Interviewer: Let's open on the starting design. The target is the CRISPR-associated endoribonuclease Cas2 from Actinomycetes, possibly one domain of it, and the binder is a nanobody of 123 residues.
Target sequence: MWAIVMFDLPVQTKEQRREATAYRHLLKDLGFQMVQLSVYARYSVTSATSLRLASTLSAYLPKGGEVRILRVTDRQWSQGFRFCNGDPSDIEQAPAPLLLF
Starting binder sequence: QVQLVESGGGLVQAGGSLRLSCAASGSISSIVIMGWYRQAPGKERELVAAIFLSGTTNYADSVKGRFTISRDNAKNTVYLQMNSLKPEDTAVYYCNFRDDKSILDDDPDGDYWGKGTPVTVSS

This is the structural model for those sequences.
Amino acid sequence: MWAIVMFDLPVQTKEQRREATAYRHLLKDLGFQMVQLSVYARYSVTSATSLRLASTLSAYLPKGGEVRILRVTDRQWSQGFRFCNGDPSDIEQAPAPLLLF
Amino acid sequence: QVQLVESGGGLVQAGGSLRLSCAASGSISSIVIMGWYRQAPGKERELVAAIFLSGTTNYADSVKGRFTISRDNAKNTVYLQMNSLKPEDTAVYYCNFRDDKSILDDDPDGDYWGKGTPVTVSS
């Protein structure tokens, strides 16, 4: 099971940038890895829903920020596509087959 | 069996300072979040400050610029330096430690609370 955290945080002021950095550090401390800018993912062998993860990420969300937490199965994750510069042959984990993107 | 022991509370005059500390007794796993909460009579418990494993901090607006949280990971200890104290800071202060399992797996065994230390700020 993969947990995916996506956020949009204000970064106009020094204080806002400090708070956004702190939020990213919290995710890393919880074992999340950045997969794209403002998109973090963590694998877990358990399928259990974590209400405490949700409440924790809500509690430390910077003012004016937004966060979404999704969970996907191993199959849904592995069936995903990744492209870099529009050329899937340049990415080390390009899906086979390359059909539509 | 893990117990959190707070110290450093007491009676202080407005404008004064106190330093709270909280240490874990026993063996605990890696603590992701260490924090201080307070509860005044007739009010709900509120977050005062938190410090993450990375060393970054989060403060309630009412204490920013006056309070400083810090942690010593080797000793499993959290500190709260409270400066420019106001009568409104009067409360029972509780420390809280959370490991990754309590947050990620909803495991209450990794969510530790102290018994609280009273702080009274006289005018």

Interviewer: How does it sit on the target?

Designer: Everything I describe here, poses and outcomes alike, is computed by a structure prediction model; no experiment has checked it. Numbering simply runs along each chain. The binder's three loops lie mainly over two target helices, one around Ala22 to Leu30 and one around Leu51 to Tyr60. In CDR1, Val32 sits on the target's Asp29 and Leu30, and Ile33 on its Leu26 and Tyr60. In CDR2, Phe52 covers Ala22, Leu26 and Tyr60. In CDR3, Ile103 and Leu104 fill a greasy patch around Leu30 and Leu53, while Asp106 bonds with Ser50 and its neighbours.

Interviewer: Take Leu53 to Arg together with Ser102 to Tyr. In what direction, if any, would that pair move binding to the target?

Designer: Upward, by the prediction, so both substitutions are carried forward. Leu53, in CDR2, touches the target's Asp29; Arg53 still does, and its side chain now hydrogen-bonds to the Asp29 backbone. In CDR3, Ser102 offers only a backbone hydrogen bond to the target's Arg52, whereas Tyr102 lays its side chain against that residue. A positive charge beside Asp29 is probably favorable, but the pair shares the credit.

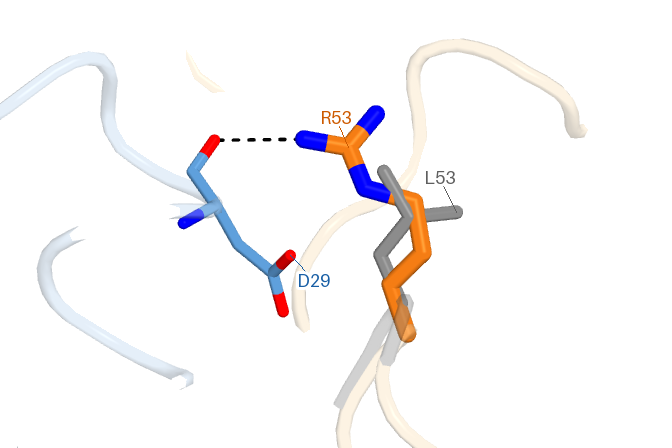
Leu53 to Arg in the binder, old side chain gray and new one orange, beside the target's Asp29 in blue. Here and below, any dashes link polar atoms that lie close in one sampled model; the text counts only contacts that most of the models share.

Interviewer: On that running best, could you be kind and say whether after Ile33 to Phe and Leu104 to Phe the binder attaches to the target better than before?

Designer: No, it is predicted to attach far less well, and the running best stays. Ile33 rests on the target's Leu26 and Tyr60, and Leu104 on its Leu30, Arg42 and Leu53. With both changed, the model no longer settles on a docked position. Phenylalanine is also greasy, so its larger size may be the trouble, though the pair doesn't say at which position.

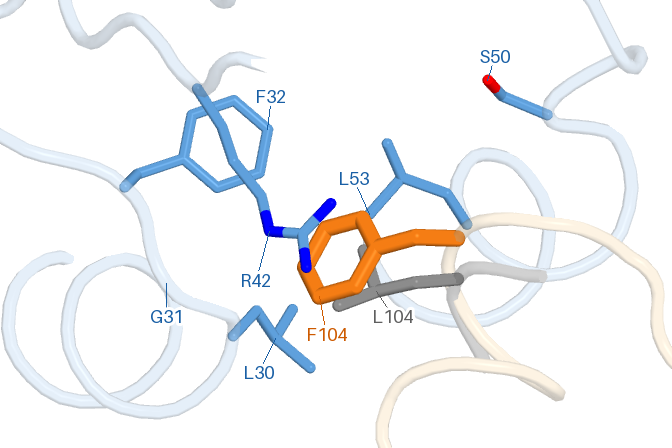
Leu104 to Phe in the binder, near the target's Leu30, Gly31, Phe32, Arg42, Ser50 and Leu53.

Interviewer: How does Tyr102 to Leu, on its own, change affinity for the target?

Designer: It probably lowers it, so Tyr102 stays. Leu102 still touches the target's Arg52, but it has no aromatic ring to offer that charged side chain, which may be the loss. Nearby, the binder's Leu104 loses its contact with the target's Leu53, while Asp106 exchanges a backbone bond to Arg52 for a side-chain bond to the Leu51 backbone.

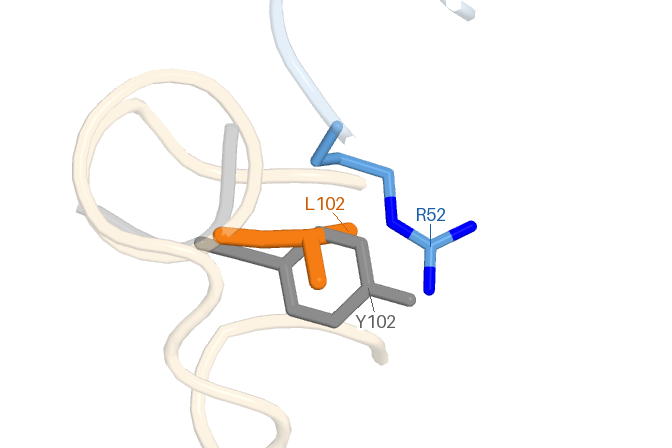
Tyr102 to Leu in the binder, against the target's Arg52.

Interviewer: Does Thr56 to Leu make this binder a better binder?

Designer: No, a much worse one by prediction, and it is dropped. Thr56, in CDR2, sits against the target's small Ala22. With Leu56 the model finds no dependable placement for the binder. This is a single substitution, so the result belongs to it; the likely reason is that leucine is too bulky for this spot.

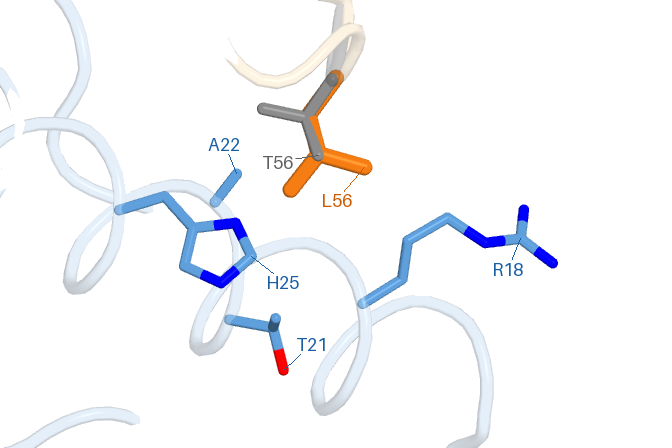
Thr56 to Leu in the binder, facing the target's Arg18, Thr21, Ala22 and His25.

Interviewer: We would like to know, if possible, whether the Val32 to Lys variant should be considered a downgrade from the running best.

Designer: Yes, a large downgrade in the predictions; Val32 remains. It touches the target's Asp29 and Leu30. A lysine might look attractive beside an aspartate, yet the predicted docking falls apart. The inference is that this spot needs a greasy side chain more than a charge.

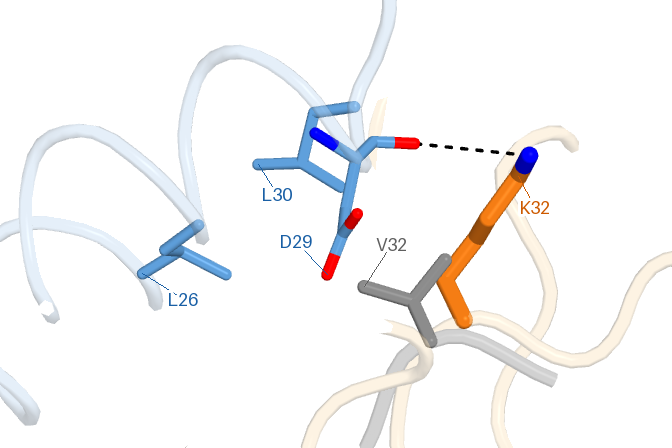
Val32 to Lys in the binder, near the target's Leu26, Asp29 and Leu30.

Interviewer: Next come three at once: Arg53 to Tyr, Ile103 to Asn and Asp106 to Tyr. In what direction, if any, would they move binding?

Designer: Sharply downward, as modelled, and none is kept. Arg53 holds the target's Asp29, Ile103 fills the patch formed by its Leu30, Leu53 and Thr56, and Asp106 bonds with its Ser50 and Arg52. The variant has no reliable pose. Losing a positive charge, a greasy side chain and a negative charge together may explain that, but their shares can't be separated.

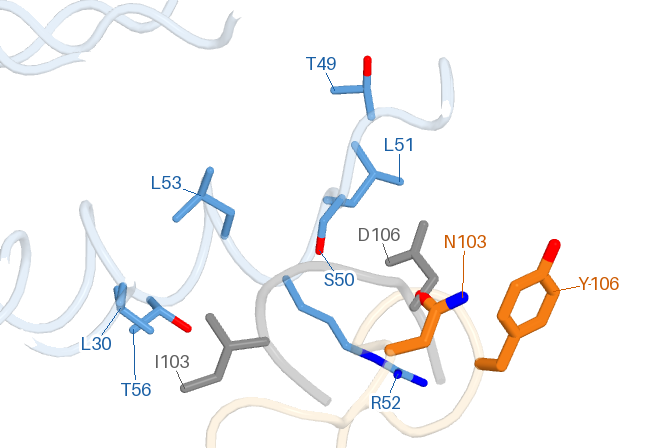
Ile103 to Asn and Asp106 to Tyr, with the variant laid onto the earlier design's pose, near the target's Leu30, Thr49, Ser50, Leu51, Arg52, Leu53 and Thr56.

Interviewer: Could you say whether Ile33 to Trp with Asp106 to Met leaves the binder better attached than before?

Designer: No, far less well attached, according to the prediction, so the running best stands. Ile33 had been resting on the target's Leu26 and Tyr60, and Asp106 had been bonding with Ser50. The model can't place the new version with any confidence. Tryptophan is much larger than isoleucine, and methionine has no charge to offer near the target's Arg52; either could be responsible.

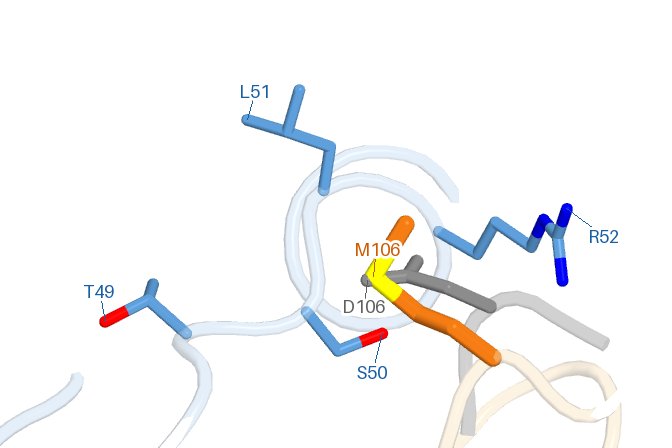
Asp106 to Met in the binder, near the target's Thr49, Ser50, Leu51 and Arg52.

Interviewer: How does Phe52 to Thr change affinity for the target?

Designer: It probably raises it, and Thr52 joins the running best. Phe52 covers the target's Ala22, Leu26 and Tyr60; Thr52 keeps the last two. Elsewhere, the binder's Ile33 loses Leu26, and Leu47 and Ala50 lose Tyr60, while Thr56 gains Tyr60 and Asp100 gains Leu30 and a salt bridge with Arg42. That mix doesn't clearly account for the gain. It does suggest that a large aromatic isn't required here.

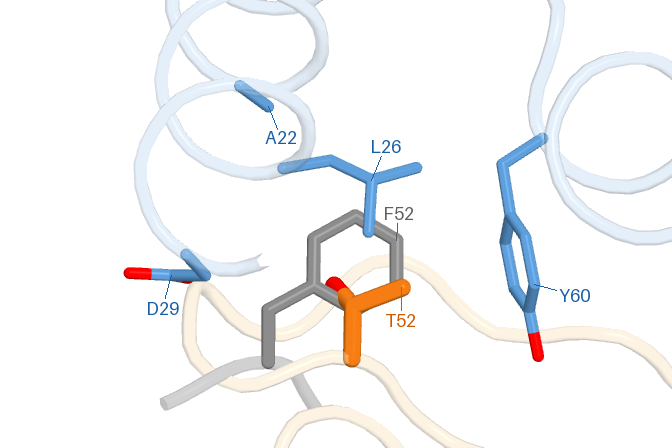
Phe52 to Thr in the binder, near the target's Ala22, Leu26, Asp29 and Tyr60.

Interviewer: Does the pair Arg53 to Ser and Ser54 to Gly make this a better binder?

Designer: No, a far worse one in the predictions, and neither is retained. Ser53 still hydrogen-bonds to the target's Asp29, but arginine's positive charge is gone, which is a plausible cause. Position 54 only grazes the target's Ala22 and His25 before and after. The binder's Asp100 and Asp105 also lose their salt bridges with Arg42.

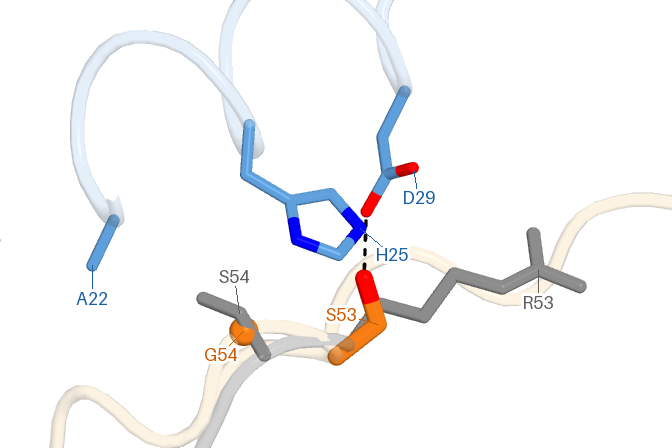
Arg53 to Ser and Ser54 to Gly in the binder, near the target's Ala22, His25 and Asp29.

Interviewer: Should the variant with Thr56 to Gly and Tyr102 to Leu be considered a downgrade from the running best?

Designer: No, essentially a lateral move as predicted, and the running best is left unchanged. Gly56 only brushes the target's Tyr60, which Thr56 had covered, and Leu102 keeps its contact with Arg52 but loses the backbone bond. Asp100 gives up its salt bridge with Arg42, while Ser54 gains a hydrogen bond to His25. Gains and losses may roughly cancel.

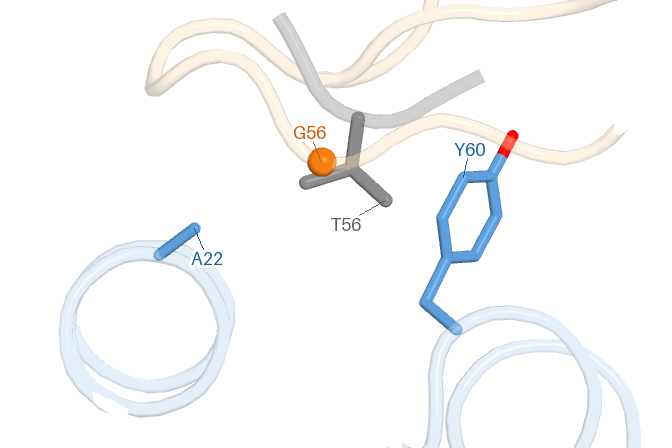
Thr56 to Gly in the binder, near the target's Ala22 and Tyr60.

Interviewer: And Thr56 to Phe with Tyr102 to Trp: in what direction, if any, does binding move?

Designer: Downward, by the model's estimate, so both are left out. Phe56 shifts from the target's Tyr60 to its Glu19 and Ala22, while Trp102 keeps both of Tyr102's contacts with Arg52. Asp100 loses its salt bridge with Arg42, and Asp105 its bond to Ser44. The bulk at position 56 is the likelier culprit, though the pair doesn't prove it.

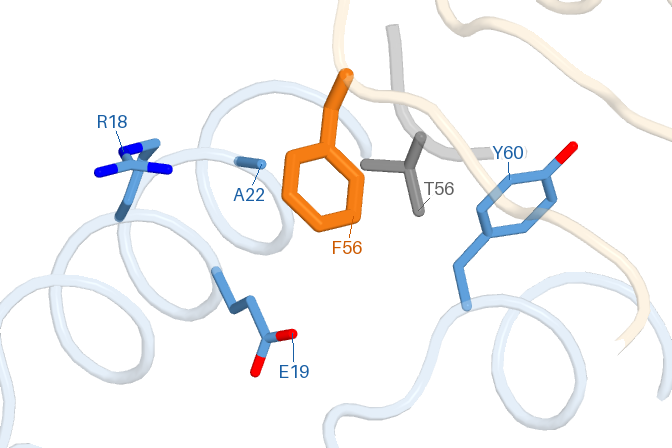
Thr56 to Phe in the binder, near the target's Arg18, Glu19, Ala22 and Tyr60.

Interviewer: Could you say whether the binder attaches better after Val32 to Gly, Arg53 to Gly and Thr57 to Ala?

Designer: No, much less well, the prediction says, and all three are discarded. Val32 touches the target's Asp29 and Leu30, Arg53 also meets Asp29, and Thr57 makes only slight contact with Tyr60. The variant yields no trustworthy docking. Glycine has no side chain to replace either valine's grease or arginine's charge, a likely reason, but the three can't be told apart.

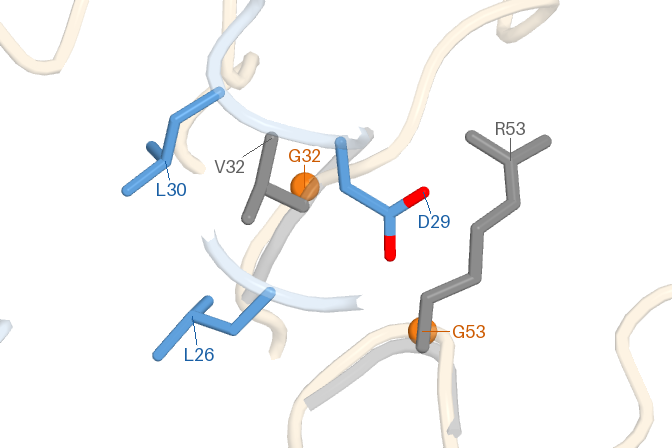
Val32 to Gly and Arg53 to Gly, with the variant laid onto the earlier design's pose, near the target's Leu26, Asp29 and Leu30.

Interviewer: How does Asp100 to Ser with Asp105 to Thr change affinity?

Designer: It probably raises it, and both enter the running best. That is surprising, because each aspartate has a salt bridge with the target's Arg42 and both are lost. Ser100 still touches Leu30, and Thr105 makes backbone hydrogen bonds to Ser50 and Arg52. CDR3 is crowded with aspartates, so less repulsion within the loop may help, but the contacts alone don't settle it.

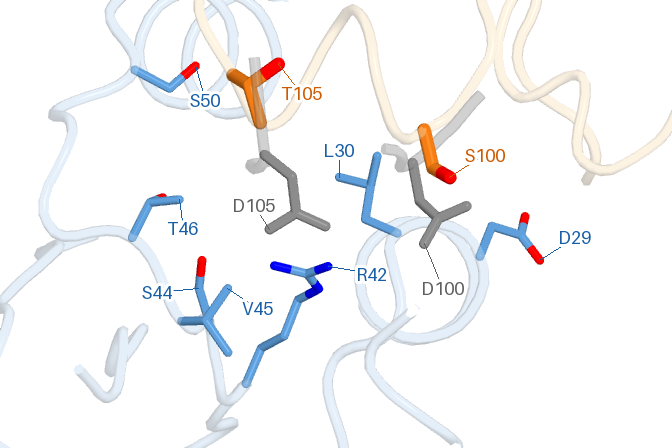
Asp100 to Ser and Asp105 to Thr in the binder, near the target's Asp29, Leu30, Arg42, Ser44, Val45, Thr46 and Ser50.

Interviewer: Does the trio Met34 to Lys, Ser54 to Gly and Thr56 to Gly make it a better binder?

Designer: Yes, it is predicted to, and all three are carried forward. Position 34 has no steady contact with the target before or after. Gly54 gains a backbone hydrogen bond to the target's His25, and Thr52 regains Leu26, while Gly56 gives up most of the contact with Tyr60. Smaller side chains may let CDR2 sit more comfortably, but the credit is shared.

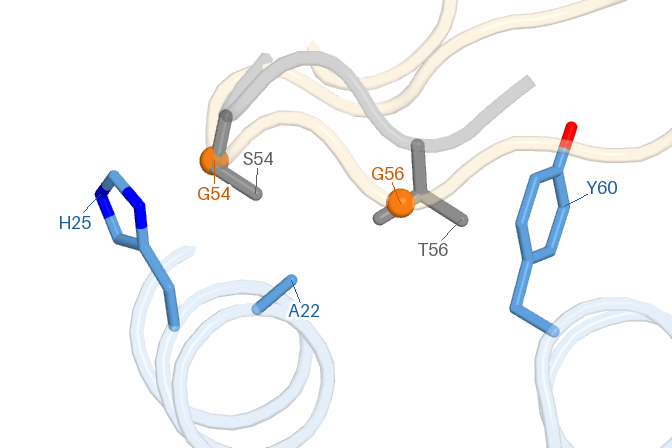
Ser54 to Gly and Thr56 to Gly in the binder, near the target's Ala22, His25 and Tyr60.

Interviewer: Is Ile103 to Gln, alone, a downgrade from this running best?

Designer: Yes, a downgrade as computed, so Ile103 stays. Gln103 keeps the backbone bonds to the target's Ser50 and Leu53 and still touches Leu30, but its side chain loses Leu53 and Thr56. A polar side chain probably suits this greasy patch poorly.

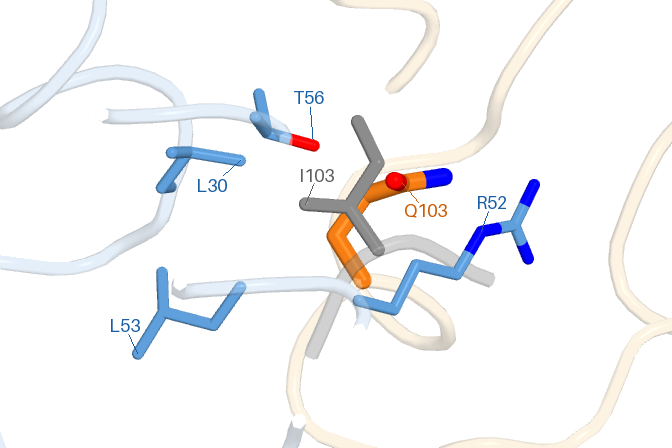
Ile103 to Gln in the binder, near the target's Leu30, Arg52, Leu53 and Thr56.

Interviewer: Then Thr52 to Val, Ile103 to Trp and Leu104 to Arg together. Which direction, if any?

Designer: Steeply downward in the predictions, and none is adopted. Val52 keeps the contacts of Thr52, and Trp103 even adds some, including Arg52. But Arg104 hardly meets the target, where Leu104 had covered Leu30, Arg42 and Leu53. Putting a positive charge near the target's Arg42 is a likely problem, though the three came together.

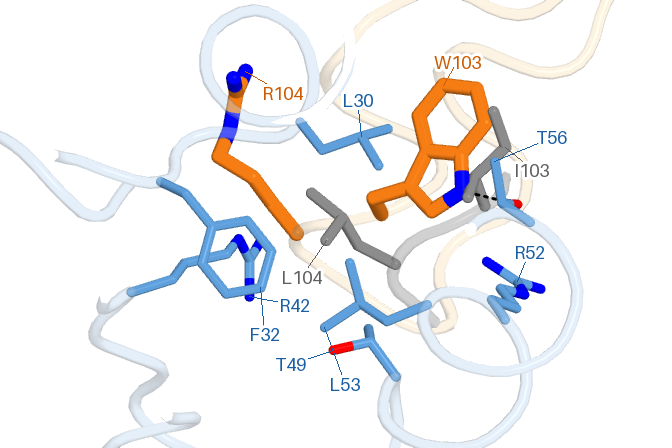
Ile103 to Trp and Leu104 to Arg in the binder, near the target's Leu30, Phe32, Arg42, Thr49, Arg52, Leu53 and Thr56.

Interviewer: With Tyr102 to Glu, Leu104 to Ala and Pro108 to Asp, does the binder attach better than before?

Designer: No, less well, by prediction, and the running best holds. Glu102 and Asp108 each form a salt bridge with the target's Arg52. Against that, Ala104 keeps only Arg42, losing Leu30 and Leu53, and Ile103 also lets go of Leu53. The lost greasy contact may outweigh the added charge pairs.

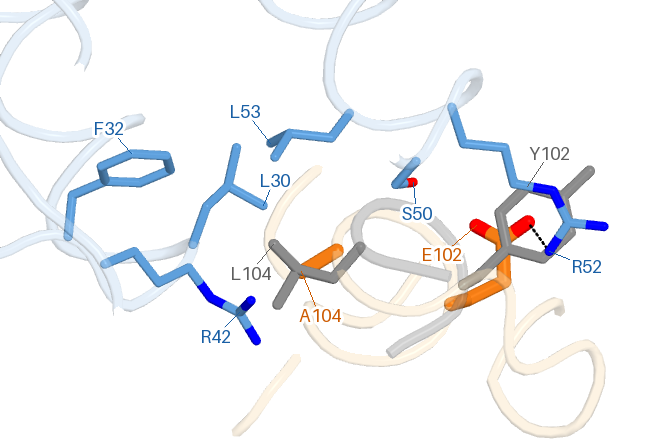
Tyr102 to Glu and Leu104 to Ala in the binder, near the target's Leu30, Phe32, Arg42, Ser50, Arg52 and Leu53.

Interviewer: How does Tyr102 to Trp with Pro108 to Asp change affinity?

Designer: It probably leaves it unchanged, so the running best isn't replaced. Trp102 keeps both the side-chain contact and the backbone bond with the target's Arg52, and Asp108 grazes that residue much as Pro108 did. One aromatic ring seems able to stand in for another here.

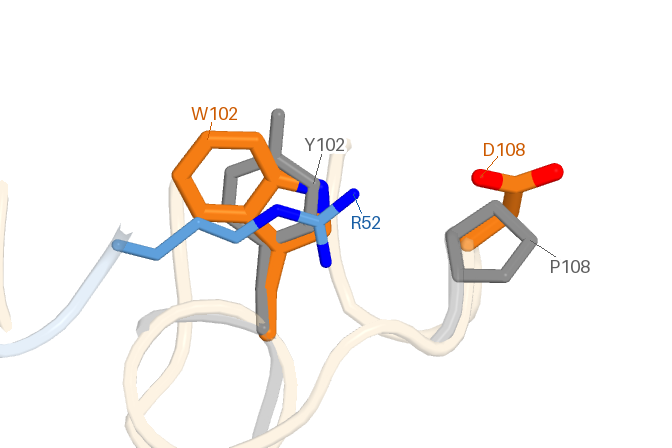
Tyr102 to Trp and Pro108 to Asp in the binder, near the target's Arg52.

Interviewer: Does Val32 to Asp with Asn58 to Asp make this a better binder?

Designer: No, a far worse one as modelled, and both are rejected. Val32 touches the target's Asp29 and Leu30, and Asn58 touches its Tyr60; afterwards the model has no convincing pose. An aspartate at 32 swaps grease for a charge that matches Asp29, a likely fault, though Asn58 to Asp may contribute.

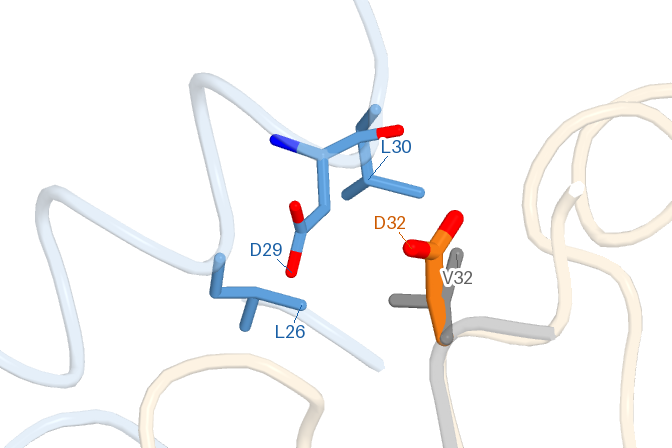
Val32 to Asp, with the variant laid onto the earlier design's pose, near the target's Leu26, Asp29 and Leu30.

Interviewer: So which design ends up on top?

Designer: The one completed by Met34 to Lys, Ser54 to Gly and Thr56 to Gly. It also carries Phe52 to Thr, Leu53 to Arg, Asp100 to Ser, Ser102 to Tyr and Asp105 to Thr. It is predicted to be far better than the start, with a confidently modelled interface.
Final binder sequence: QVQLVESGGGLVQAGGSLRLSCAASGSISSIVIKGWYRQAPGKERELVAAITRGGGTNYADSVKGRFTISRDNAKNTVYLQMNSLKPEDTAVYYCNFRDSKYILTDDPDGDYWGKGTPVTVSS

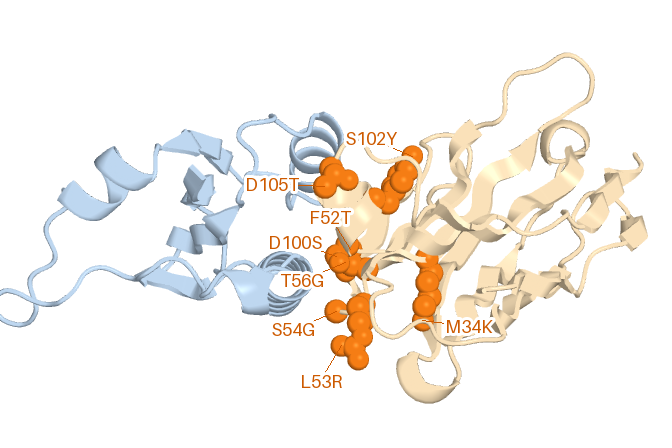
The whole final complex, target pale blue and binder pale orange, with the side chains that differ from the start as orange spheres.

Interviewer: What does this target want from a binder?

Designer: The predictions favor a greasy core. Position 32 should stay a valine: lysine alone fails badly there, and glycine and aspartate fail in company. Isoleucine suits 103, where glutamine alone is worse. Leucine at 104 and isoleucine at 33 look best left alone, though their replacements were never tested singly.

Around that core, the predictions favor arginine at 53, facing the target's Asp29, and an aromatic at 102, against its Arg52: tyrosine and tryptophan both seem to serve, while leucine alone is worse. Aspartate at 106 also looks worth keeping, with the same caution about combined changes.

Near the target's Ala22, the advice is to stay small. Leucine at 56 is strongly disfavored, phenylalanine appears only in a worse pair, and glycine is tolerated. Threonine at 52 does better than phenylalanine. Finally, more charge pairs don't guarantee a better prediction: replacing the aspartates at 100 and 105 together helps, even though it gives up salt bridges to Arg42.